# Mutating a minibinder against a YolD-like protein

A tyrosine on a helix of the target, the YolD-like protein from Bacillales, lay where two helices of a 93-residue minibinder came together against it.

Target sequence: MRQLNLFELEFEQHQPKFQLMDTVKVILIDEQLDSETYHYRKFYEAHIINKAGEITNIHISPAGVTYEVDIYGAKYYLLEEELI

Starting binder sequence: NNASEEERREVEAMFDGAIAALAQIRRQIDAAREDKKQLRKILALIERVLADSQFALSWYQEYEFNEEKIALLLEYIAAYSEMRIEVIRLLAQ

Here is the predicted structure of the unmutated complex.
């Protein structure tokens, strides 16, 4: 059994694809990739799909990267896989 | 009790959305704790999800009795009601 060291933990950290102030476009995530996010976005936030917004905050966790995106003056919290 | 297949599909989409919204709303509240404009948006969202959850609950009770979906909806309605209270308290600060 091998103990993870500091460098291996850093190697496992998620690297964000986008930066603050980047303009991104929202896409509908593949249902088979993330069924929960697909159903939520499609049913409650369909109006932002295919819209552009500006990244105003980035949250990195062991689960992945979540972006705060400003779309027409409202903030939305989107996964990296939901943005292009 | 003569629900159409189209109506069933609409209710099942509503069910899926209502169940999926819990984690999203929790995340949004945590991110917006000091942003009252965003909290008002989240409150409106919670009220929409509660209305949808109540509609789906009634539908499964009246037209297609499904103990598992009914039980899950009741659990989530309680969770959304608690989150609604939390957001109202944050707005009052």
């Amino acid at each position: 059994m091998r103990q993870l060291n500091l460098f291996e933990l850093e190697f496992e950290q998620h690297q964000p694809k986008f930066q603050l102030m980047d303009t991104v476009k929202v896409i509908l995530i593949d249902e088979q990739l993330d069924s929960e996010t697909y159903h939520y976005r499609k049913f409650y936030e369909a109006h932002i799909i295919n819209k552009a917004g500006e990244i105003t905050n980035i949250h990195i966790s062991p689960a992945g990267v979540t972006y705060e995106v400003d779309i027409y003056g409202a903030k939305y919290y989107l996964l990296e896989e939901e943005l292009i | 009790n003569n629900a159409s297949e189209e109506e069933r599909r609409e209710v099942e989409a509503m069910f899926d959305g209502a169940i999926a919204a819990l984690a999203q709303i929790r995340r949004q509240i945590d991110a917006a704790r000091e942003d009252k404009k965003q909290l008002r948006k989240i409150l409106a969202l919670i009220e929409r999800v509660l209305a949808d959850s109540q509609f789906a609950l009634s539908w499964y009770q009246e037209y297609e009795f499904n103990e598992e979906k009914i039980a899950l909806l009741l659990e989530y309605i309680a969770a959304y009601s608690e989150m609604r209270i939390e957001v109202i308290r944050l707005l009052a600060q």

All structures were computer-generated, and effects on binding were predicted from them, not measured. Each variant was built on the current lead, initially the starting design, and compared with it. All mutations were in the binder.

## p.Asp52Pro

Binder Asp52, in helix 2, lay against target Tyr44 and hydrogen-bonded to it. Compared with the current lead, proline produced far looser predicted binding. No reliable pose emerged. Proline cannot make that hydrogen bond and probably also distorted the helix.

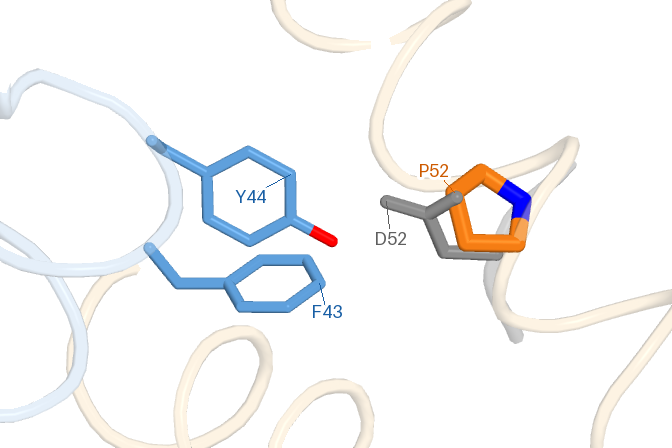
p.Asp52Pro overlaid on the earlier pose, with the old side chain gray, the new one orange, and target Phe43 and Tyr44 blue. Only one of the repeated predictions is pictured each time, with dashes for its possible hydrogen bonds; the description keeps to bonds found in a majority of the models.

## p.Ala21Val + p.Lys37Gln + p.Asp52Ile

Binder Ala21, in helix 1, sat against target Tyr40 and Tyr44; Lys37 grazed target Gly73, and Asp52 bonded to target Tyr44. These mutations left the binder much weaker in the prediction, with its placement uncertain. Valine may have crowded the tyrosines, and isoleucine offered no side-chain hydrogen bond.

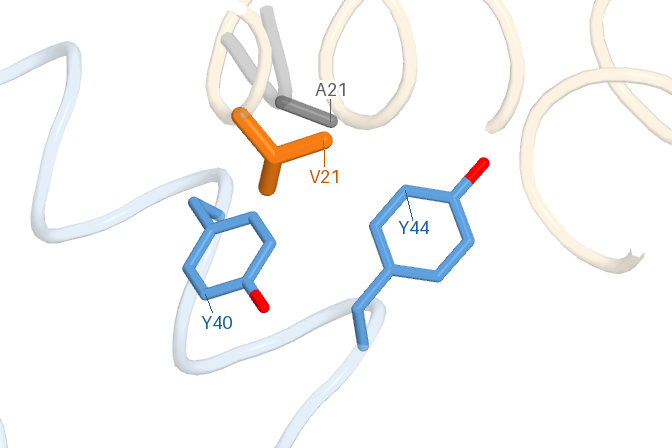
p.Ala21Val on the earlier pose, beside target Tyr40 and Tyr44.

## p.Ala20Leu + p.Val49Glu + p.Asp52Glu

Binder Ala20, in helix 1, touched target Glu36 and Tyr40, while Val49 and Asp52 met target Tyr44. The variant's predicted affinity sank far below the current lead's. Its contacts could not be assigned, but bulk at position 20 and extra charge beside an aromatic ring were both plausible causes.

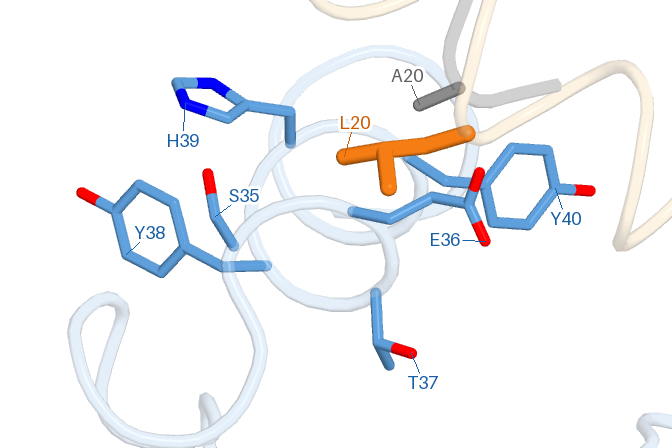
p.Ala20Leu on the earlier pose, with target Ser35 through Tyr40.

## p.Asp16Ser + p.Ala18Tyr + p.Arg27Leu

Along binder helix 1, Asp16 rested on target His39, Ala18 brushed target Tyr44, and Arg27 just reached target Thr66. The mutations rendered the modelled binder far less sticky. No dependable complex formed; the large tyrosine may not have fitted, though its effect was not isolated.

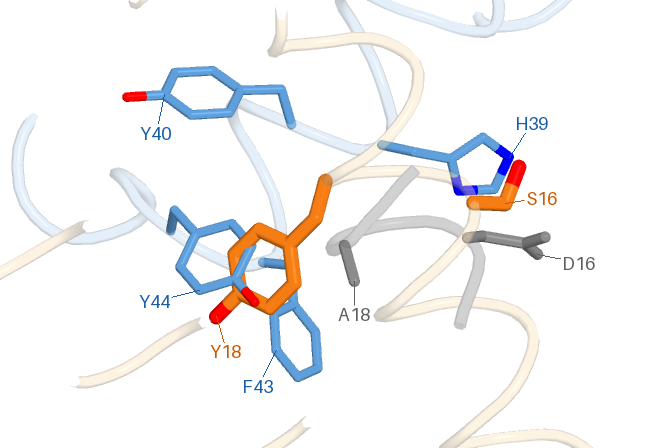
p.Asp16Ser + p.Ala18Tyr on the earlier pose, near target His39, Tyr40, Phe43 and Tyr44.

## p.Asp35Ala + p.Gln38Arg + p.Leu45Ala

Binder loop residue Asp35 formed a salt bridge with target Lys75. In helix 2, Gln38 bonded to that lysine's backbone and Leu45 touched target Tyr44. Following these mutations, the binder was predicted to bind far more weakly, without a settled pose. Possibly the more positive surface repelled the lysine, while alanine gave up hydrophobic packing.

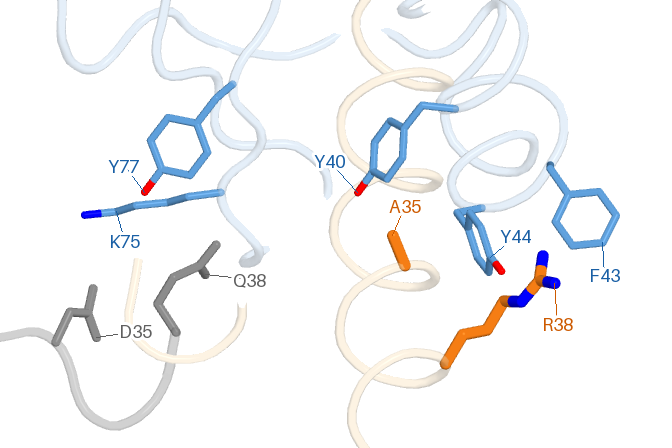
p.Asp35Ala + p.Gln38Arg on the earlier pose, with target Tyr44, Lys75 and Tyr77.

## p.Lys41Arg + p.Trp59Tyr + p.Leu91Asp

Binder Lys41, in helix 2, lay against target Ala74 and Tyr76; binder Trp59 and Leu91 had no lasting target contact. The mutations produced roughly equivalent predicted binding, so the starting design remained the current lead. Arg41 kept only target Ala74, suggesting that the tyrosine contact mattered little.

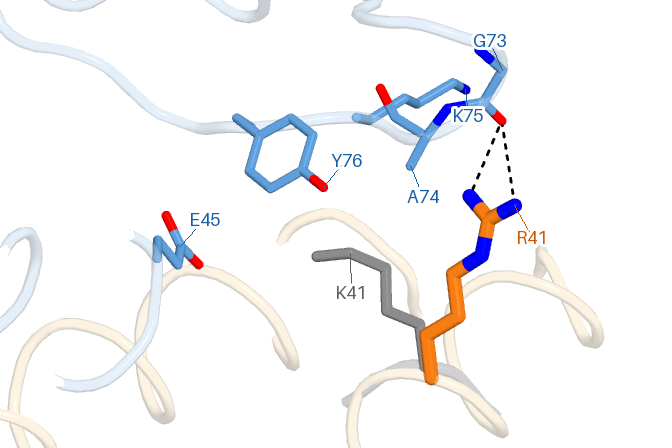
p.Lys41Arg near target Ala74, Lys75 and Tyr76.

## p.Asp16Asn + p.Gln24Asp + p.Ala31Phe

In binder helix 1, Asp16, Gln24 and Ala31 touched target His39, Tyr40 and Tyr77, respectively. The mutations left a stronger predicted binder, which became the current lead.

All three contacts survived. Asp24 added a salt bridge to target Arg41 and Phe31 reached target His59 and Thr66, although binder Gln28 lost its hydrogen bond to target Glu45. Wider packing across the target's strands may have helped, but this variant alone could not separate the contributions.

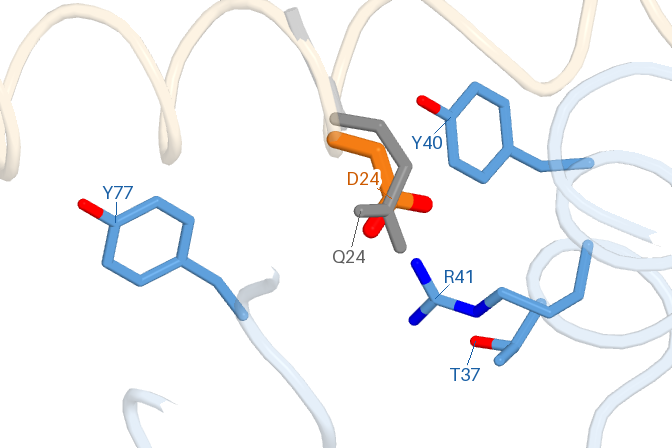
p.Gln24Asp among target Thr37, Tyr40, Arg41 and Tyr77.

## p.Ala20Leu

Binder Ala20, tucked against target Glu36 and Tyr40, was now mutated alone. Predicted affinity fell far below the current lead's, and no trustworthy pose remained. The binder and target helices probably approached too closely here to admit leucine.

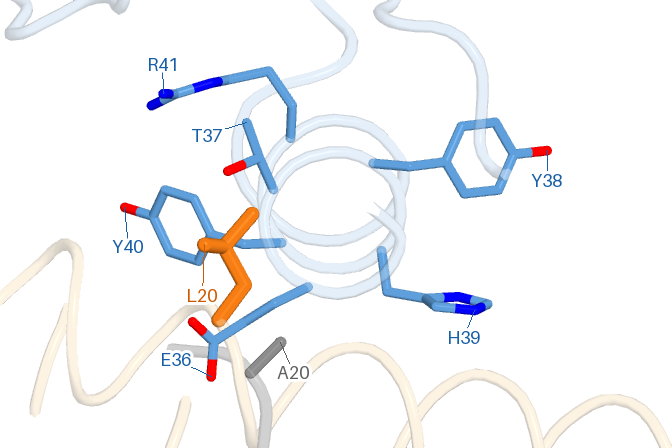
p.Ala20Leu on the earlier pose, with target Glu36 through Arg41.

## p.Asp24Gln

Binder Asp24 lay against target Tyr40 and paired with the charge of target Arg41. Restoring glutamine rendered the modelled binder stickier, and this variant became the current lead. Gln24 kept the tyrosine contact and hydrogen-bonded to the arginine. A longer, neutral side chain apparently suited this aromatic neighbourhood better, even at the price of a salt bridge.

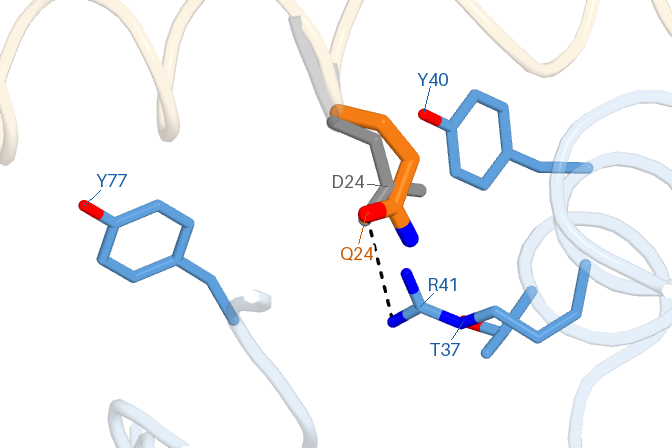
p.Asp24Gln beside target Tyr40 and Arg41.

## p.Gln24Asn + p.Phe31Ala + p.Gln61Leu

Binder Gln24 engaged target Tyr40 and Arg41, and Phe31 covered target His59, Thr66 and Tyr77; binder Gln61 had no steady partner. Following these mutations, the binder was expected to bind far more weakly. Asn24 lost the arginine bond, Ala31 kept only target Tyr77, and binder Gln38 stopped packing against target Lys75. Shortening two interface side chains together probably sacrificed too much contact.

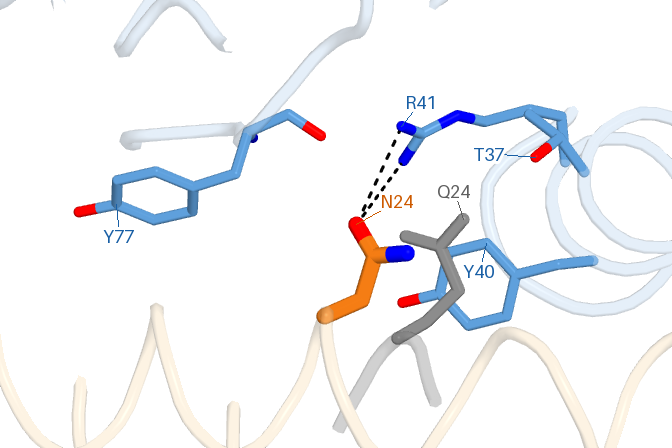
p.Gln24Asn with target Thr37, Tyr40, Arg41 and Tyr77.

## p.Asn16Asp

Binder Asn16 rested on target His39. Compared with the current lead, aspartate produced about equivalent predicted binding and was not retained. The histidine contact persisted, suggesting that either similarly sized residue served. Elsewhere, binder Gln38 gained target Tyr77, and binder Gln24 lost its bond to target Arg41.

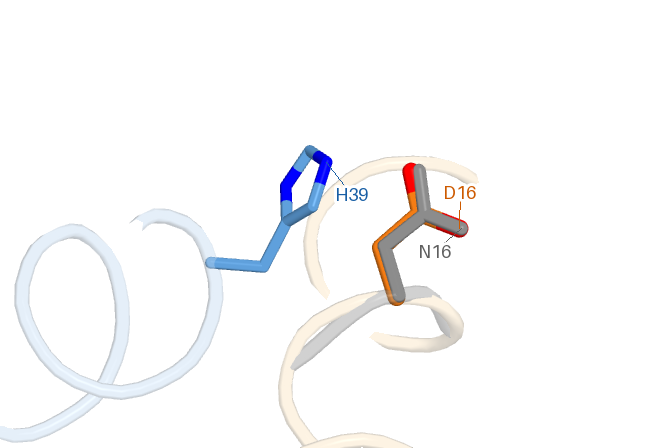
p.Asn16Asp next to target His39.

## p.Gln28Lys + p.Phe31Thr + p.Leu45Met

Binder Gln28, in helix 1, bonded to target Tyr40 and touched target Tyr77. Phe31 spanned target His59, Thr66 and Tyr77, and Leu45 met target Tyr44. The mutations left a far weaker predicted binder.

Lys28 formed a salt bridge with target Glu45 and bonded to the backbone of target Lys75. Thr31 touched that lysine and bonded to target Tyr77, while Met45 added target Glu45. However, binder Gln24 and Gln38 lost their hydrogen bonds. The new polar links seemingly could not repay those losses and the vanished packing on target Tyr77.

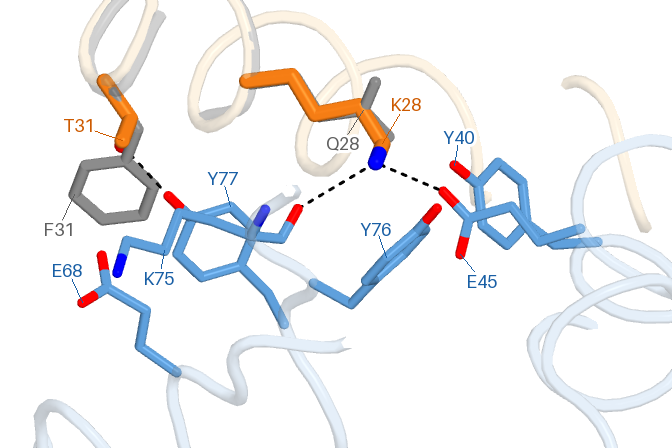
p.Gln28Lys + p.Phe31Thr near target Glu45, Lys75 and Tyr77, with the old binder overlaid on the new pose.

## p.Ala20Gly + p.Gln28Met + p.Phe31Ala

Binder Ala20 abutted target Glu36 and Tyr40, Gln28 engaged target Tyr40 and Tyr77, and Phe31 lay across target His59, Thr66 and Tyr77. The variant's predicted affinity rose above the current lead's, and all three mutations were carried forward.

Gly20 only skimmed alanine's partners, Met28 kept target Tyr77 but lost the bond to target Tyr40, and Ala31 touched target His59 and Tyr77. Binder Gln24 gained a bond to the backbone of target Tyr77, while binder Arg27 bonded to target Thr37 and met target Leu79. Binder Ala21, Gln38 and Lys41 gave up some contact. Smaller side chains may have let helix 1 settle differently, making phenylalanine dispensable, but no single mutation could be credited.

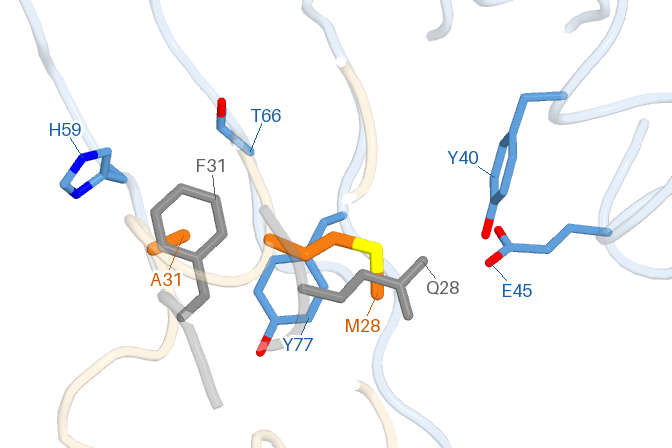
p.Gln28Met + p.Phe31Ala with target Tyr40, His59, Thr66 and Tyr77.

## p.Ala18Lys + p.Arg48Met + p.Tyr76Leu

Binder Ala18 brushed target Tyr44, against which binder Arg48 packed from helix 2. The binder's own Tyr76, in helix 3, grazed target Glu36. The mutations rendered the binder far less sticky in the prediction, with no credible pose. Disturbance around target Tyr44 was possible, but the cause remained unresolved.

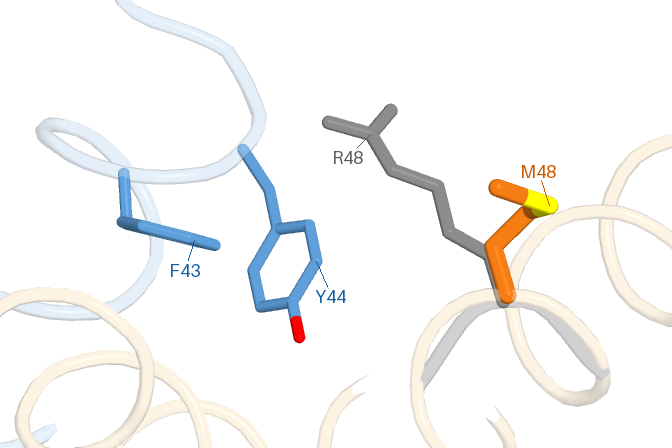
p.Arg48Met on the earlier pose, beside target Phe43 and Tyr44.

## p.Arg27Tyr

Binder Arg27 hydrogen-bonded to target Thr37 and leaned on target Leu79. Following p.Arg27Tyr, the binder was predicted to bind far more weakly. Tyr27 instead bonded to target His59 and packed there and on target Thr66 and Tyr77. Binder Ala31 lost target His59 and binder Ala32 lost target Tyr77, although helix 2 gained contacts. The ring may have displaced the end of helix 1, but the contacts did not fully explain so large a drop.

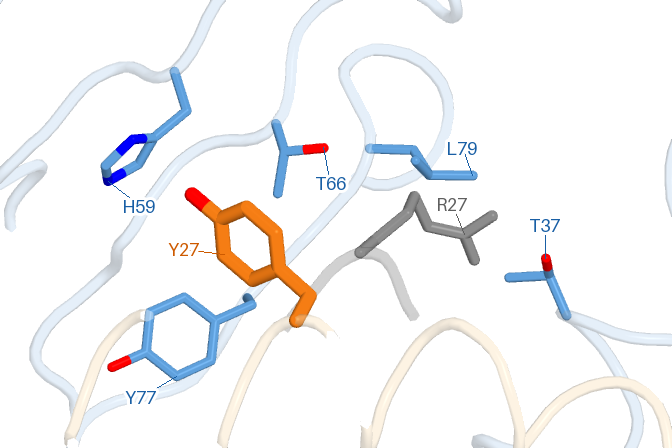
p.Arg27Tyr among target Thr37, His59, Thr66, Tyr77 and Leu79.

## p.Ala13Val + p.Gly20Glu + p.Val49Glu

Binder Ala13, in helix 1, touched target Phe43; Gly20 skimmed target Glu36 and Tyr40, and Val49 met target Tyr44. Compared with the current lead, the mutations produced far looser computed binding and no dependable pose. Glutamate plausibly brought crowding and repulsion near target Glu36, and spoiled a nonpolar contact at position 49.

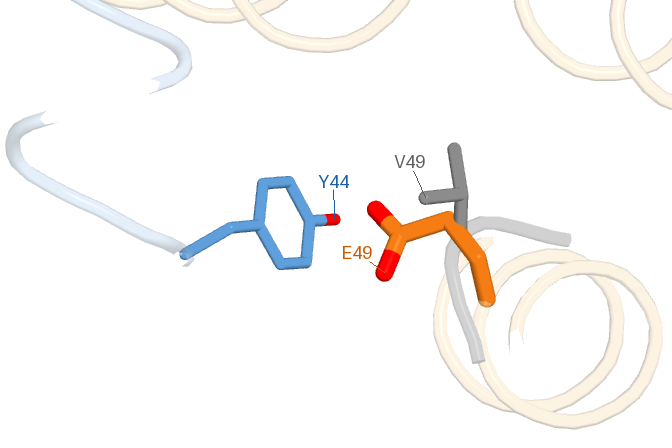
p.Val49Glu on the earlier pose, beside target Tyr44.

## p.Ala13Ser + p.Asp30Glu + p.Asp52Glu

Binder Ala13 rested on target Phe43, Asp30 just reached target His59, and Asp52 bonded to target Tyr44. These chemically modest mutations left a far weaker predicted binder that could not be placed reliably. The longer Glu52 may have misaligned the hydrogen bond, though the other mutations could have contributed.

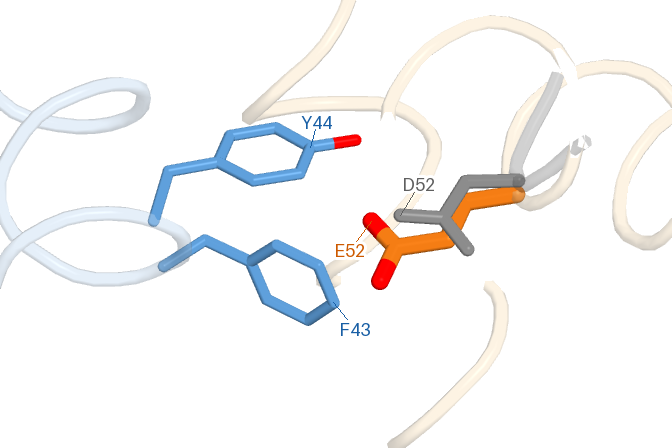
p.Asp52Glu on the earlier pose, with target Phe43 and Tyr44.

## p.Gln38Val

Binder Gln38 lay against target Lys75. The variant's predicted affinity stayed about level with the current lead's, and glutamine was kept. Val38 touched target Tyr77 instead, while binder Ala32 lost that ring, apparently an even exchange.

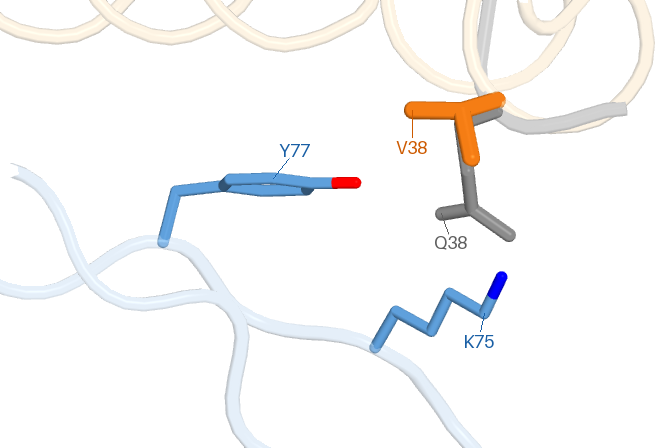
p.Gln38Val near target Lys75 and Tyr77.

## p.Gln24Leu

Binder Gln24 touched target Tyr40 and bonded to target Arg41 and the backbone of target Tyr77. Leucine rendered the modelled binder neither noticeably more nor less sticky and was not retained. It nestled against target Thr37, Tyr40 and Leu79, while binder Arg27 traded its bond to target Thr37 for backbone bonds to target Ala63 and Val65. These gains probably offset glutamine's lost bonds.

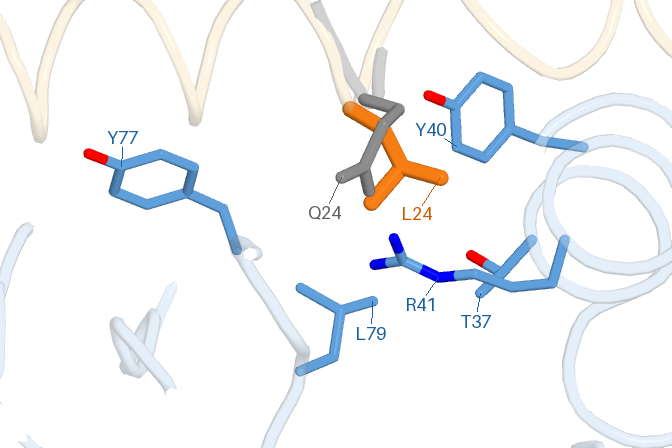
p.Gln24Leu among target Thr37, Tyr40, Arg41, Tyr77 and Leu79.

## The final design and what the target wanted

The best design came from the p.Ala20Gly + p.Gln28Met + p.Phe31Ala variant. Its net difference from the start was p.Asp16Asn + p.Ala20Gly + p.Gln28Met. It was predicted to bind far better than the start, through a confidently modelled interface.

Final binder sequence: NNASEEERREVEAMFNGAIGALAQIRRMIDAAREDKKQLRKILALIERVLADSQFALSWYQEYEFNEEKIALLLEYIAAYSEMRIEVIRLLAQ

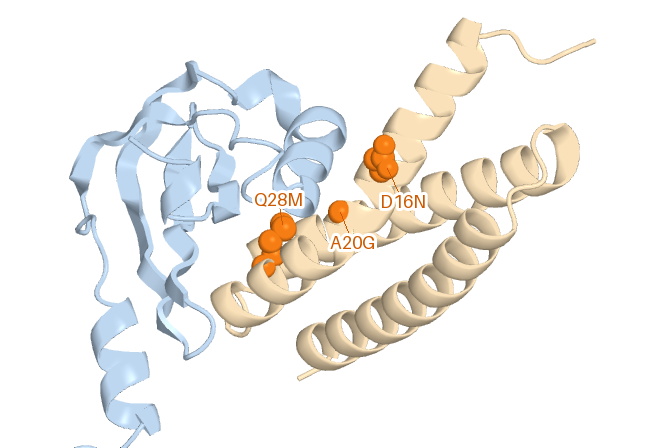
The final complex, with the target pale blue, the binder pale orange, and side chains differing from the start as orange spheres.

The predictions favored two helices fitted closely around the target's aromatic residues. On binder helix 1, Ala13 and Met14 covered target Phe43, Ala21 and Gln24 met target Tyr40, and Met28, Ala31 and Ala32 gave target Tyr77 a nonpolar surface. On helix 2, Leu45 met target Tyr40, while binder Arg48, Val49 and the hydrogen-bonding Asp52 surrounded target Tyr44.

They favored glycine or alanine at binder position 20, neutral glutamine or leucine at 24, and arginine over tyrosine at 27. Position 16 accepted asparagine or aspartate, and 38 glutamine or valine. Whether phenylalanine or alanine suited position 31 appeared to depend on the accompanying mutations.

The clearest things to avoid in these predictions were bulk at 20, tyrosine at 27, proline at 52 and, less severely, aspartate at 24. Glutamate at 49 and other replacements of Asp52 also accompanied large predicted losses, although only combined mutations tested them.